Researcher: The target is an HTH domain-containing protein from Clostridium perfringens.

Target sequence: MLRNKEKQVFLFFTNNKGESVTSKKVADELKISDCTIRNYIKLLHDVLIKNGAEIISKKDQGYILRINNNLNFNTFIQKNNINSIKKINWIV

Starting nanobody, numbered sequentially: EVQLVESGGGLVQAGGSLGLSCSASGLTFRLNSFGWYRQAPGKQREFVARITLYGGAYYADTVKGRFTISRDNAKNTVYLQMNSLKPEDTAVYYCSSLDKDMDEYWGQGTLVTVSS

In silico complex, binder last:
Amino acid sequence: MLRNKEKQVFLFFTNNKGESVTSKKVADELKISDCTIRNYIKLLHDVLIKNGAEIISKKDQGYILRINNNLNFNTFIQKNNINSIKKINWIV
Amino acid sequence: EVQLVESGGGLVQAGGSLGLSCSASGLTFRLNSFGWYRQAPGKQREFVARITLYGGAYYADTVKGRFTISRDNAKNTVYLQMNSLKPEDTAVYYCSSLDKDMDEYWGQGTLVTVSS
Repeated sequence: MLRNKEKQVFLFFTNNKGESVTSKKVADELKISDCTIRNYIKLLHDVLIKNGAEIISKKDQGYILRINNNLNFNTFIQKNNINSIKKINWIV
Repeated sequence: EVQLVESGGGLVQAGGSLGLSCSASGLTFRLNSFGWYRQAPGKQREFVARITLYGGAYYADTVKGRFTISRDNAKNTVYLQMNSLKPEDTAVYYCSSLDKDMDEYWGQGTLVTVSS
């Protein structure tokens, strides 16, 4: 279960499809502190690990989303209505 | 320095069983999650199993019901029990750790060969 802010942070990962996402980039876009974004990323990881994915820190590049189970992850995406990426792109 | 050392790989007949171990040092074991991944020749590395620091276990669909991941915090060791082995389970098996900051560490791998 993702809360609104967790969902907004997660959309940066799904919109970047395997590329790294820095906490600074997300913090700048969402207008909240870098520390707060890093805490949301940790919370996201705890939810994702149960749903077929994980977030990995790449020290020089930020964070990446790694999908371990496509069926579980796709089910999680649909259940949480995360495929609404147009809303993020238009609002930002 | 974080080190993960896999052991227990070898040659086994289809339908057989094999237990893998991963000894971890240079980290706070109880605060890490651990996983097993495998890579067959010419293929991408794929997820096998993960155990969280709270003991929750998660599996790839291809191994669910046949493989069991476990951890022993007192021995700083992660295990993968592999039952009902098939030739398609042939791969190099890698242990990984993931710490509280989501930093990942890998072992060197142990080869498992399942003959038909």

Modeller: All structures here, and all effects on binding, are computed predictions rather than measurements.

Researcher: Take D101S+D103M in the binder's CDR3. Asp101 forms a salt bridge with target Lys42, and Asp103 hydrogen-bonds to target Ser57. Is this likely to strengthen binding?

Modeller: No, it is probably neutral, so the starting sequence remains the working design. Ser101 only grazes Ser57, while Met103 rests against it. Both polar interactions go, which suggests that they contribute little or that the new contacts compensate.

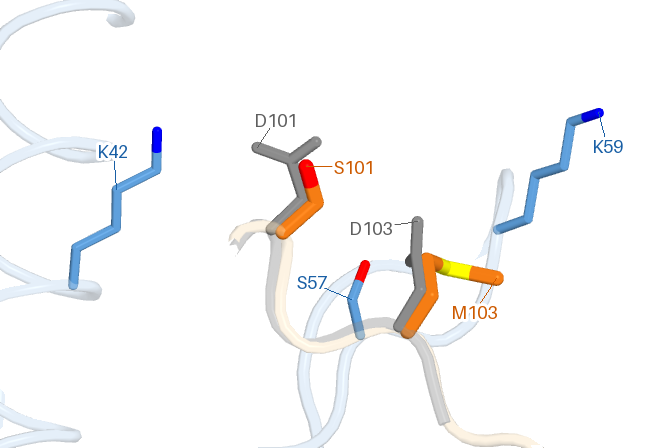
D101S+D103M near target Lys42, Ser57 and Lys59, with old side chains gray, new ones orange and target residues blue. These views use one predicted model apiece and draw its polar contacts as dashes; only those that persist from model to model count as bonds in the text.

Researcher: In CDR3, Leu98 touches target Ile56. Met102 lies against target Ile41, Lys42, His45, Ile55 and Tyr63, with a backbone-to-backbone hydrogen bond to Ser57. With L98W+M102G, would binding stay the same?

Modeller: No, it is predicted to fall sharply, and no reliable complex emerges. Glycine would vacate a largely hydrophobic site, and tryptophan may crowd Ile56. Either could be responsible.

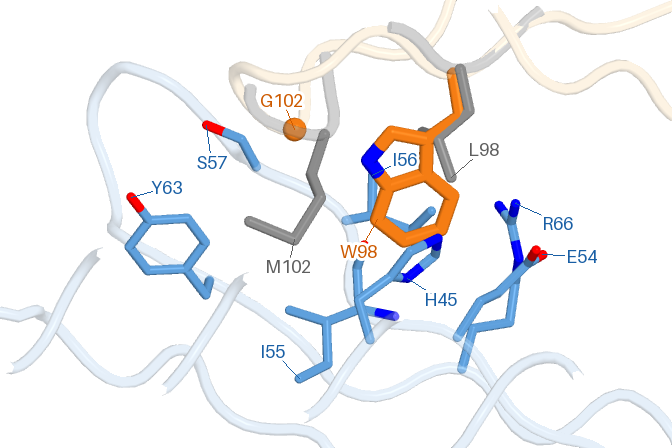
L98W+M102G overlaid on the earlier pose, by target His45, Ile55, Ile56 and Tyr63.

Researcher: How would you categorise M102L+D103H, which replaces that same methionine and the aspartate bonded to target Ser57?

Modeller: Affinity-enhancing, by prediction, and it becomes the working design. Leu102 keeps His45, Ile55, Tyr63 and the backbone bond, while His103 only brushes Ser57. Target Ile49 trades contact with binder Thr52 for binder Tyr58. Leucine may fill its site with less flexibility to lose, though either change could supply the gain.

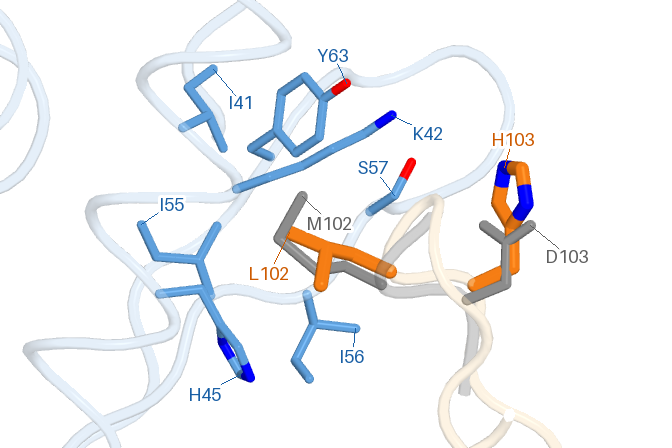
M102L+D103H near target His45, Ile55, Ser57 and Tyr63.

Researcher: L102N+E104Y replaces that leucine and its CDR3 neighbour Glu104, which touches target Ile56 and forms a salt bridge with Arg66, despite lying near the like-charged Glu54. Is stronger binding likely?

Modeller: No, it probably weakens greatly, and the binder cannot be placed with confidence. Asparagine brings a polar amide to a greasy site, and tyrosine cannot form the salt bridge. Both may matter.

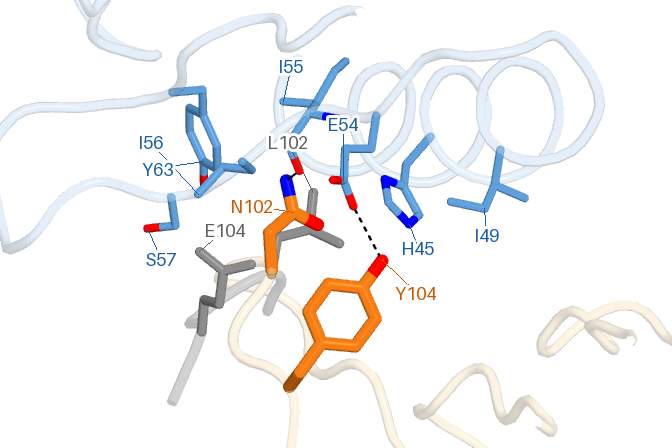
L102N+E104Y with target His45, Glu54, Ile55, Ile56 and Tyr63.

Researcher: Binder Asp101 and Glu104 pair with target Lys42 and Arg66, respectively. If D101E+E104L were the only difference from the working design, would binding hold steady?

Modeller: No, a large decrease is expected, with no dependable pose. Position 101 keeps its charge, so I suspect the loss of Arg66's partner, although the longer Glu101 could also fit poorly.

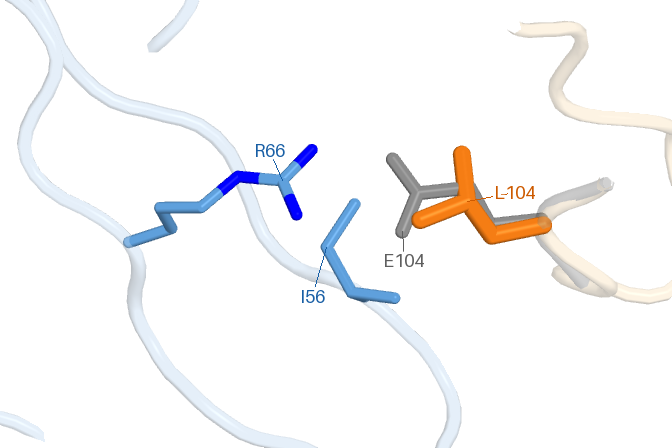
E104L overlaid on the earlier pose, beside target Ile56 and Arg66.

Researcher: Ser33, in the binder's CDR1, has no steady contact with the target. Which category does S33H fall in?

Modeller: It is predicted to enhance affinity and is carried forward. His33 reaches target Ile49, plausibly covering hydrophobic surface that serine is too short to reach. Binder Thr52 takes back the Ile49 contact from Tyr58, and binder Tyr59 gains a backbone hydrogen bond to target Asn69.

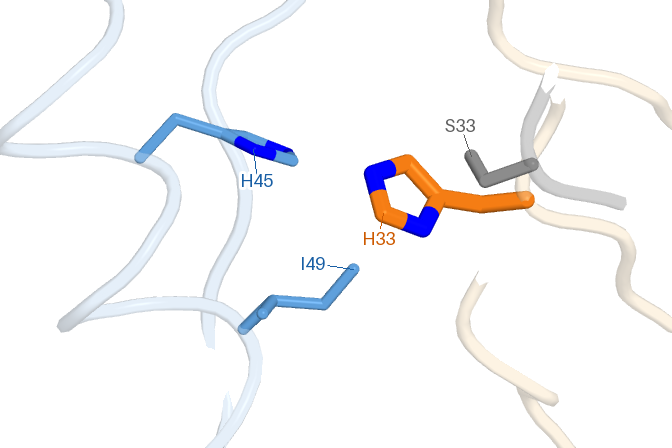
S33H beside target His45 and Ile49.

Researcher: Binder His33 now meets target Ile49, and Leu102 sits among target His45, Ile55 and Tyr63. Is H33F+L102G likely to tighten binding?

Modeller: No, it probably loosens it severely, and the predicted arrangement is unreliable. Both mutants with Gly102 fare badly, consistent with that site needing a side chain. Phenylalanine's own effect remains unknown.

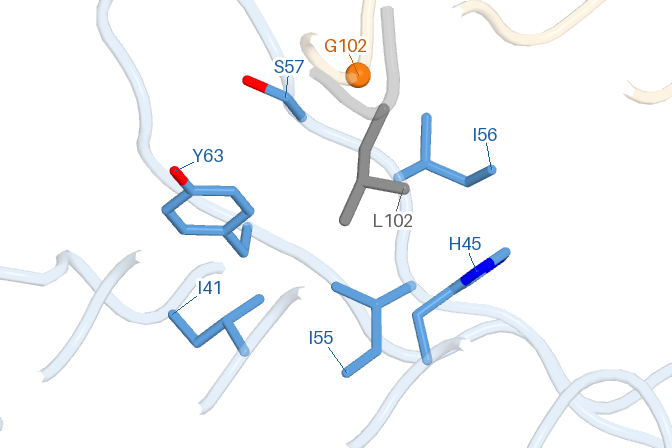
L102G overlaid on the earlier pose, among target His45, Ile55 and Tyr63.

Researcher: L102M+E104F restores methionine at that site and replaces the glutamate paired with target Arg66. Would binding be unchanged?

Modeller: No, it is expected to drop steeply, with no trustworthy complex. Methionine is accommodated in the starting design, so suspicion falls mainly on Phe104. Tyrosine, leucine and phenylalanine there all accompany large losses, suggesting that hydrophobic bulk cannot replace the charge, though each comes with another change.

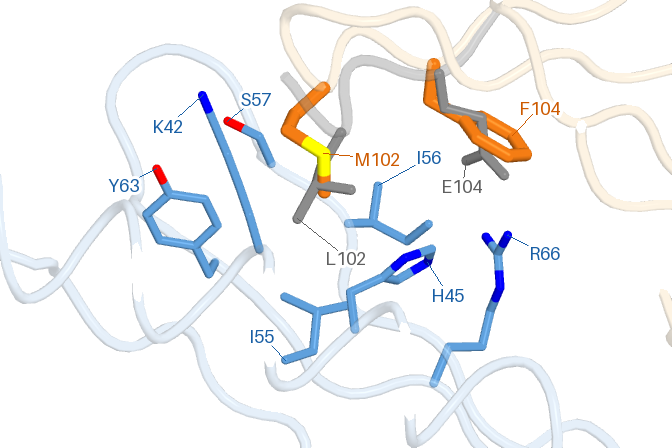
L102M+E104F overlaid on the earlier pose, near target His45, Ile56, Tyr63 and Arg66.

Researcher: Categorise L102V alone, again replacing the leucine against target His45, Ile55 and Tyr63.

Modeller: Strongly affinity-reducing, in the prediction. Valine keeps those neighbours and the backbone bond, and also touches target Ile56 and Ser57, so the contacts do not explain the loss. Its shorter side chain, branched close to the backbone, may fill the site less well.

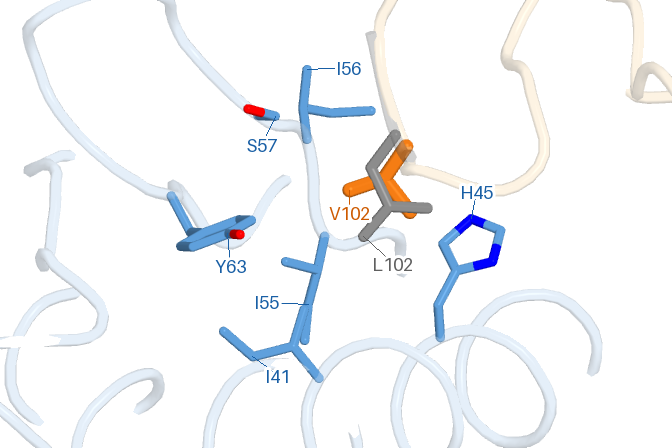
L102V among target His45, Ile55, Ile56, Ser57 and Tyr63.

Researcher: Tyr59, in CDR2, makes a backbone hydrogen bond to target Asn69, and binder Leu98 currently touches target His45 and Ile56. Is Y59T+L98I likely to improve binding?

Modeller: Yes, likely, and this becomes the working design. Thr59 keeps the backbone bond, and Ile98 lies against target Glu54 and Ile56. Binder Tyr37, Tyr54 and Tyr58 gain hydrogen bonds to target Asn68, Asp46 and the Ile49 backbone, respectively. Tyr37 stops leaning on target Arg66, Tyr58 leaves target Lys50, and binder Asp61 loses its bond to Asn69. The binder seems to settle differently, but neither change can be credited alone.

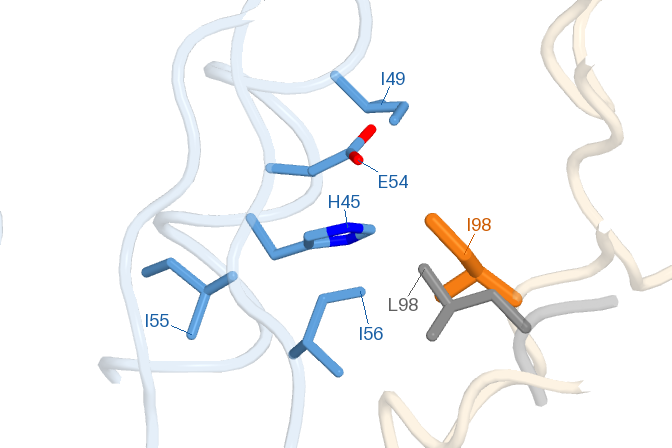
L98I near target His45, Glu54 and Ile56.

Researcher: H33S returns the binder's histidine against target Ile49 to serine. Would binding remain the same in this new setting?

Modeller: No, a large decrease is predicted. Ser33 scarcely reaches Ile49, and binder Tyr54 loses contact with target Lys50. The earlier contacts of binder Tyr58 with Lys50 and Asp61 with Asn69 return, and Ile98 meets target His45. The histidine ring appears to both cover Ile49 and steady the pose.

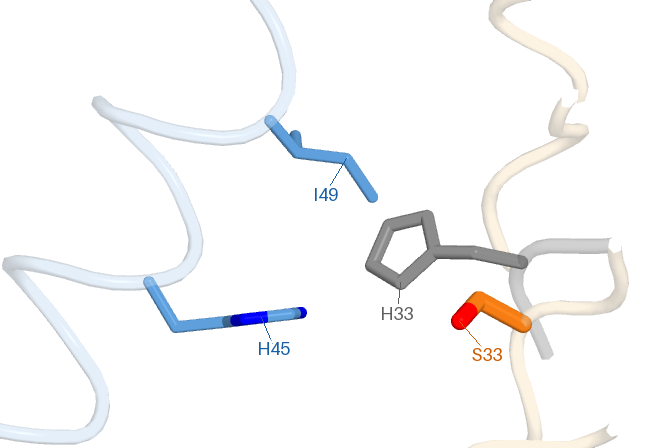
H33S beside target His45 and Ile49.

Researcher: Lys100, in CDR3, only grazes target Lys42, while Leu102 occupies the site by target Ile55 and Tyr63. How would you class K100R+L102R?

Modeller: As markedly affinity-reducing, by computation. Arg102 keeps the backbone bond and runs along target Ile41, Lys42, His45, Ile55 and Ile56, but misses Tyr63. Arg100 sits close to the like-charged Lys42, whose salt bridge with binder Asp101 disappears. Repulsion and a charge in a hydrophobic site are both plausible causes.

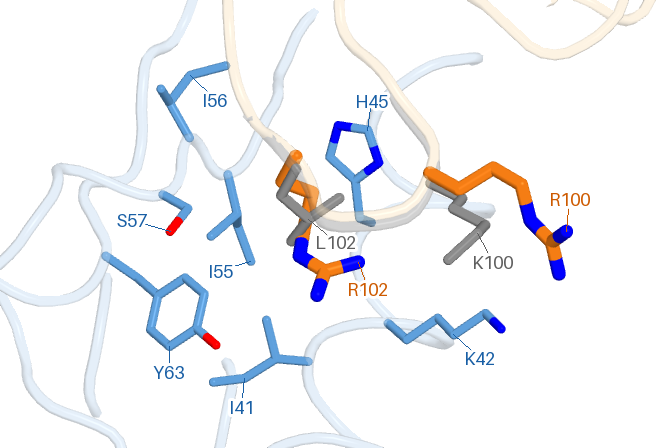
K100R+L102R near target Lys42, His45, Ile55 and Tyr63.

Researcher: Binder Lys100 and His103 make only glancing contact with target Lys42 and Ser57, respectively. Is K100Q+H103T likely to strengthen binding?

Modeller: No, it probably weakens it. Gln100 and Thr103 touch the same residues just as lightly, so local contacts offer no explanation. Farther away, binder Tyr54 loses its hydrogen bond to target Asp46, perhaps through a shift in the pose.

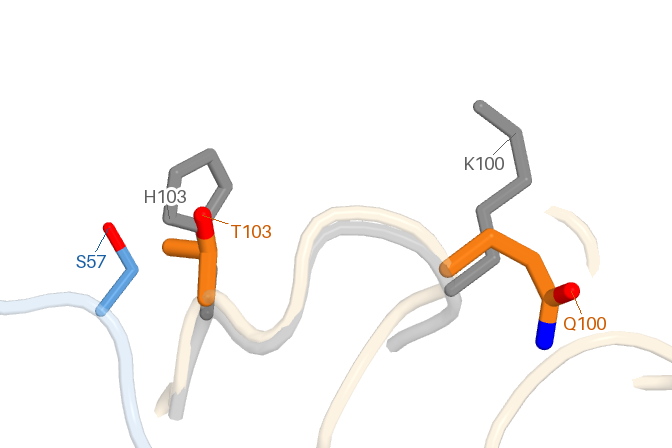
K100Q+H103T beside target Ser57.

Researcher: That Tyr54, in CDR2, also rests against target Asp46 and Lys50, and binder Ile98 touches target Glu54 and Ile56. Would Y54F+I98G leave binding as it is?

Modeller: No, it is expected to fall a long way, and the binder's placement becomes uncertain. Phenylalanine lacks the hydroxyl to bond with Asp46, and glycine removes the side chain covering Ile56. Their effects cannot be separated.

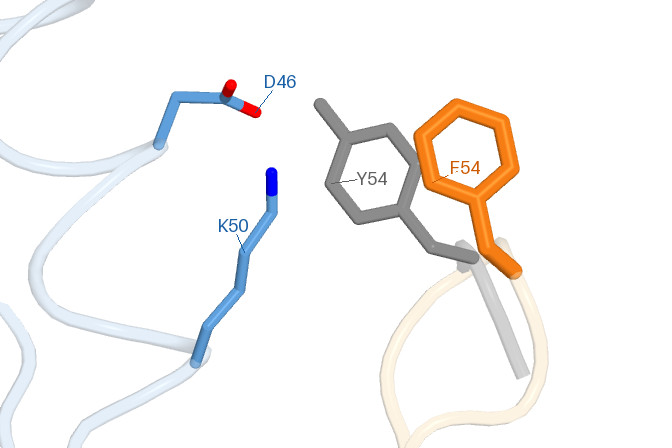
Y54F overlaid on the earlier pose, beside target Asp46 and Lys50.

Researcher: Tyr58, in CDR2, hydrogen-bonds to the backbone of target Ile49 and lies against Gly52 and Asn69. Categorise Y58L+I98N, which also replaces the isoleucine touching target Ile56.

Modeller: Predicted to be strongly affinity-reducing, with no convincing complex. Leucine offers neither the flat ring nor the hydroxyl, and asparagine is a polar partner for Ile56. Either might account for it.

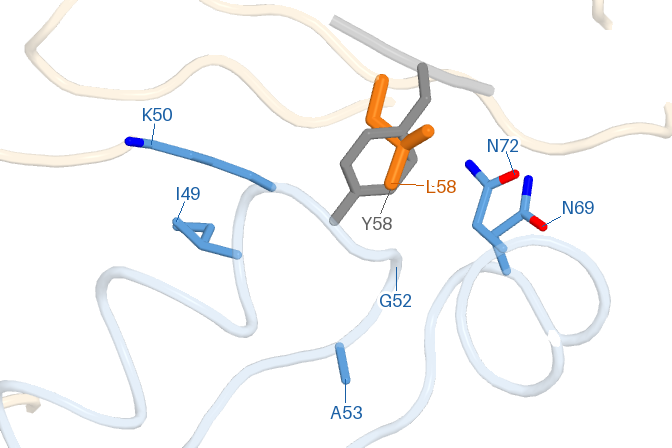
Y58L near target Ile49, Lys50, Gly52 and Asn69.

Researcher: Y58F alone removes just the hydroxyl from the tyrosine bonded to target Ile49. Is tighter binding likely?

Modeller: No, weaker binding is likely. Phe58 makes only faint contact with Ile49, and binder Thr59 loses its backbone bond to target Asn69. The hydroxyl seems to help hold this stretch of CDR2 in place.

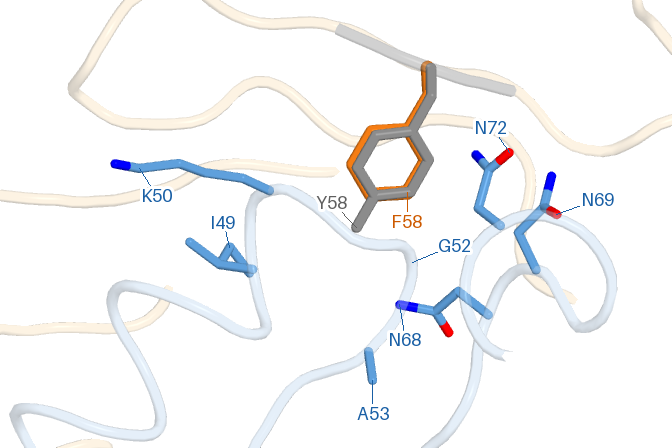
Y58F near target Ile49, Gly52 and Asn69.

Researcher: Binder His33 touches target Ile49, and Ile98 touches target Glu54 and Ile56. With H33S+I98L, would binding be the same?

Modeller: No, it is predicted to decrease greatly. Ser33 has no steady contact, and Leu98 keeps only Ile56. Binder Tyr37 loses its bond to target Asn68, and Tyr54 its bond to Asp46 and its contact with Lys50. Binder Tyr37, Tyr58 and Asp61 resume their older contacts with target Arg66, Lys50 and Asn69. H33S alone already gives a large loss, so leucine's share is unclear.

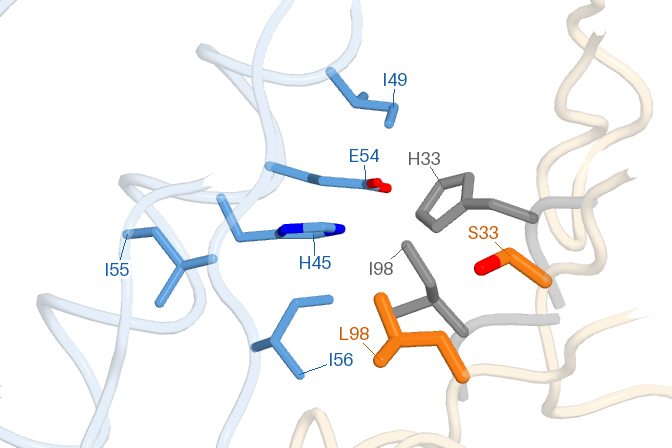
H33S+I98L near target His45, Ile49, Glu54 and Ile56.

Researcher: Which design comes out best overall?

Modeller: The one carrying S33H+Y59T+L98I+M102L+D103H. It is predicted to bind far better than the starting nanobody, with a confidently modelled interface.

Its sequence: EVQLVESGGGLVQAGGSLGLSCSASGLTFRLNHFGWYRQAPGKQREFVARITLYGGAYTADTVKGRFTISRDNAKNTVYLQMNSLKPEDTAVYYCSSIDKDLHEYWGQGTLVTVSS

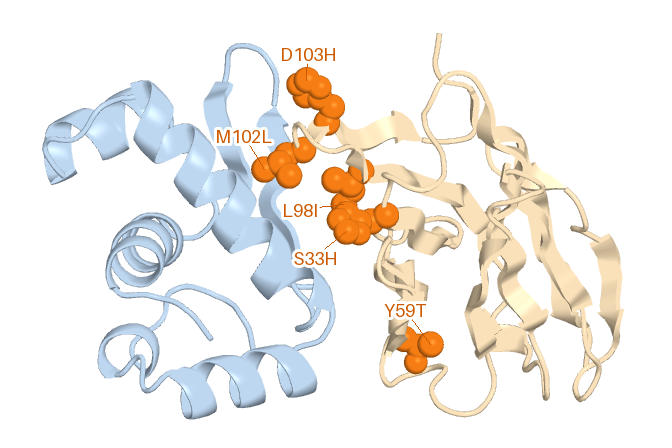
The final complex, with the target pale blue, the binder pale orange and side chains that differ from the start as orange spheres.

Researcher: What does this target want from a binder?

Modeller: The predictions favor hydrophobic contacts bordered by well-placed polar groups. In CDR3, they favor leucine at 102, against target His45, Ile55 and Tyr63, with its backbone bonded to Ser57. They also favor an aliphatic residue such as isoleucine at 98 against target Ile56, and glutamate at 104 facing target Arg66. Asp101 pairs with target Lys42 but appears less essential.

Around target Ile49, they favor histidine at binder position 33 and tyrosine, hydroxyl included, at 58. Binder Tyr54 bonds to target Asp46, and position 59 reaches target Asn69 through a backbone bond. Binder Tyr37, Phe47, Arg50 and Thr52 complete the interface, with Arg50 pairing with target Glu54, but they are never varied.

The clearest things to avoid are valine at 102, serine at 33 and phenylalanine at 58, each predicted to weaken binding on its own. Paired changes also argue, less firmly, against glycine or polar residues at 98 and 102, tryptophan at 98, bulky uncharged residues at 104, and arginines beside target Lys42.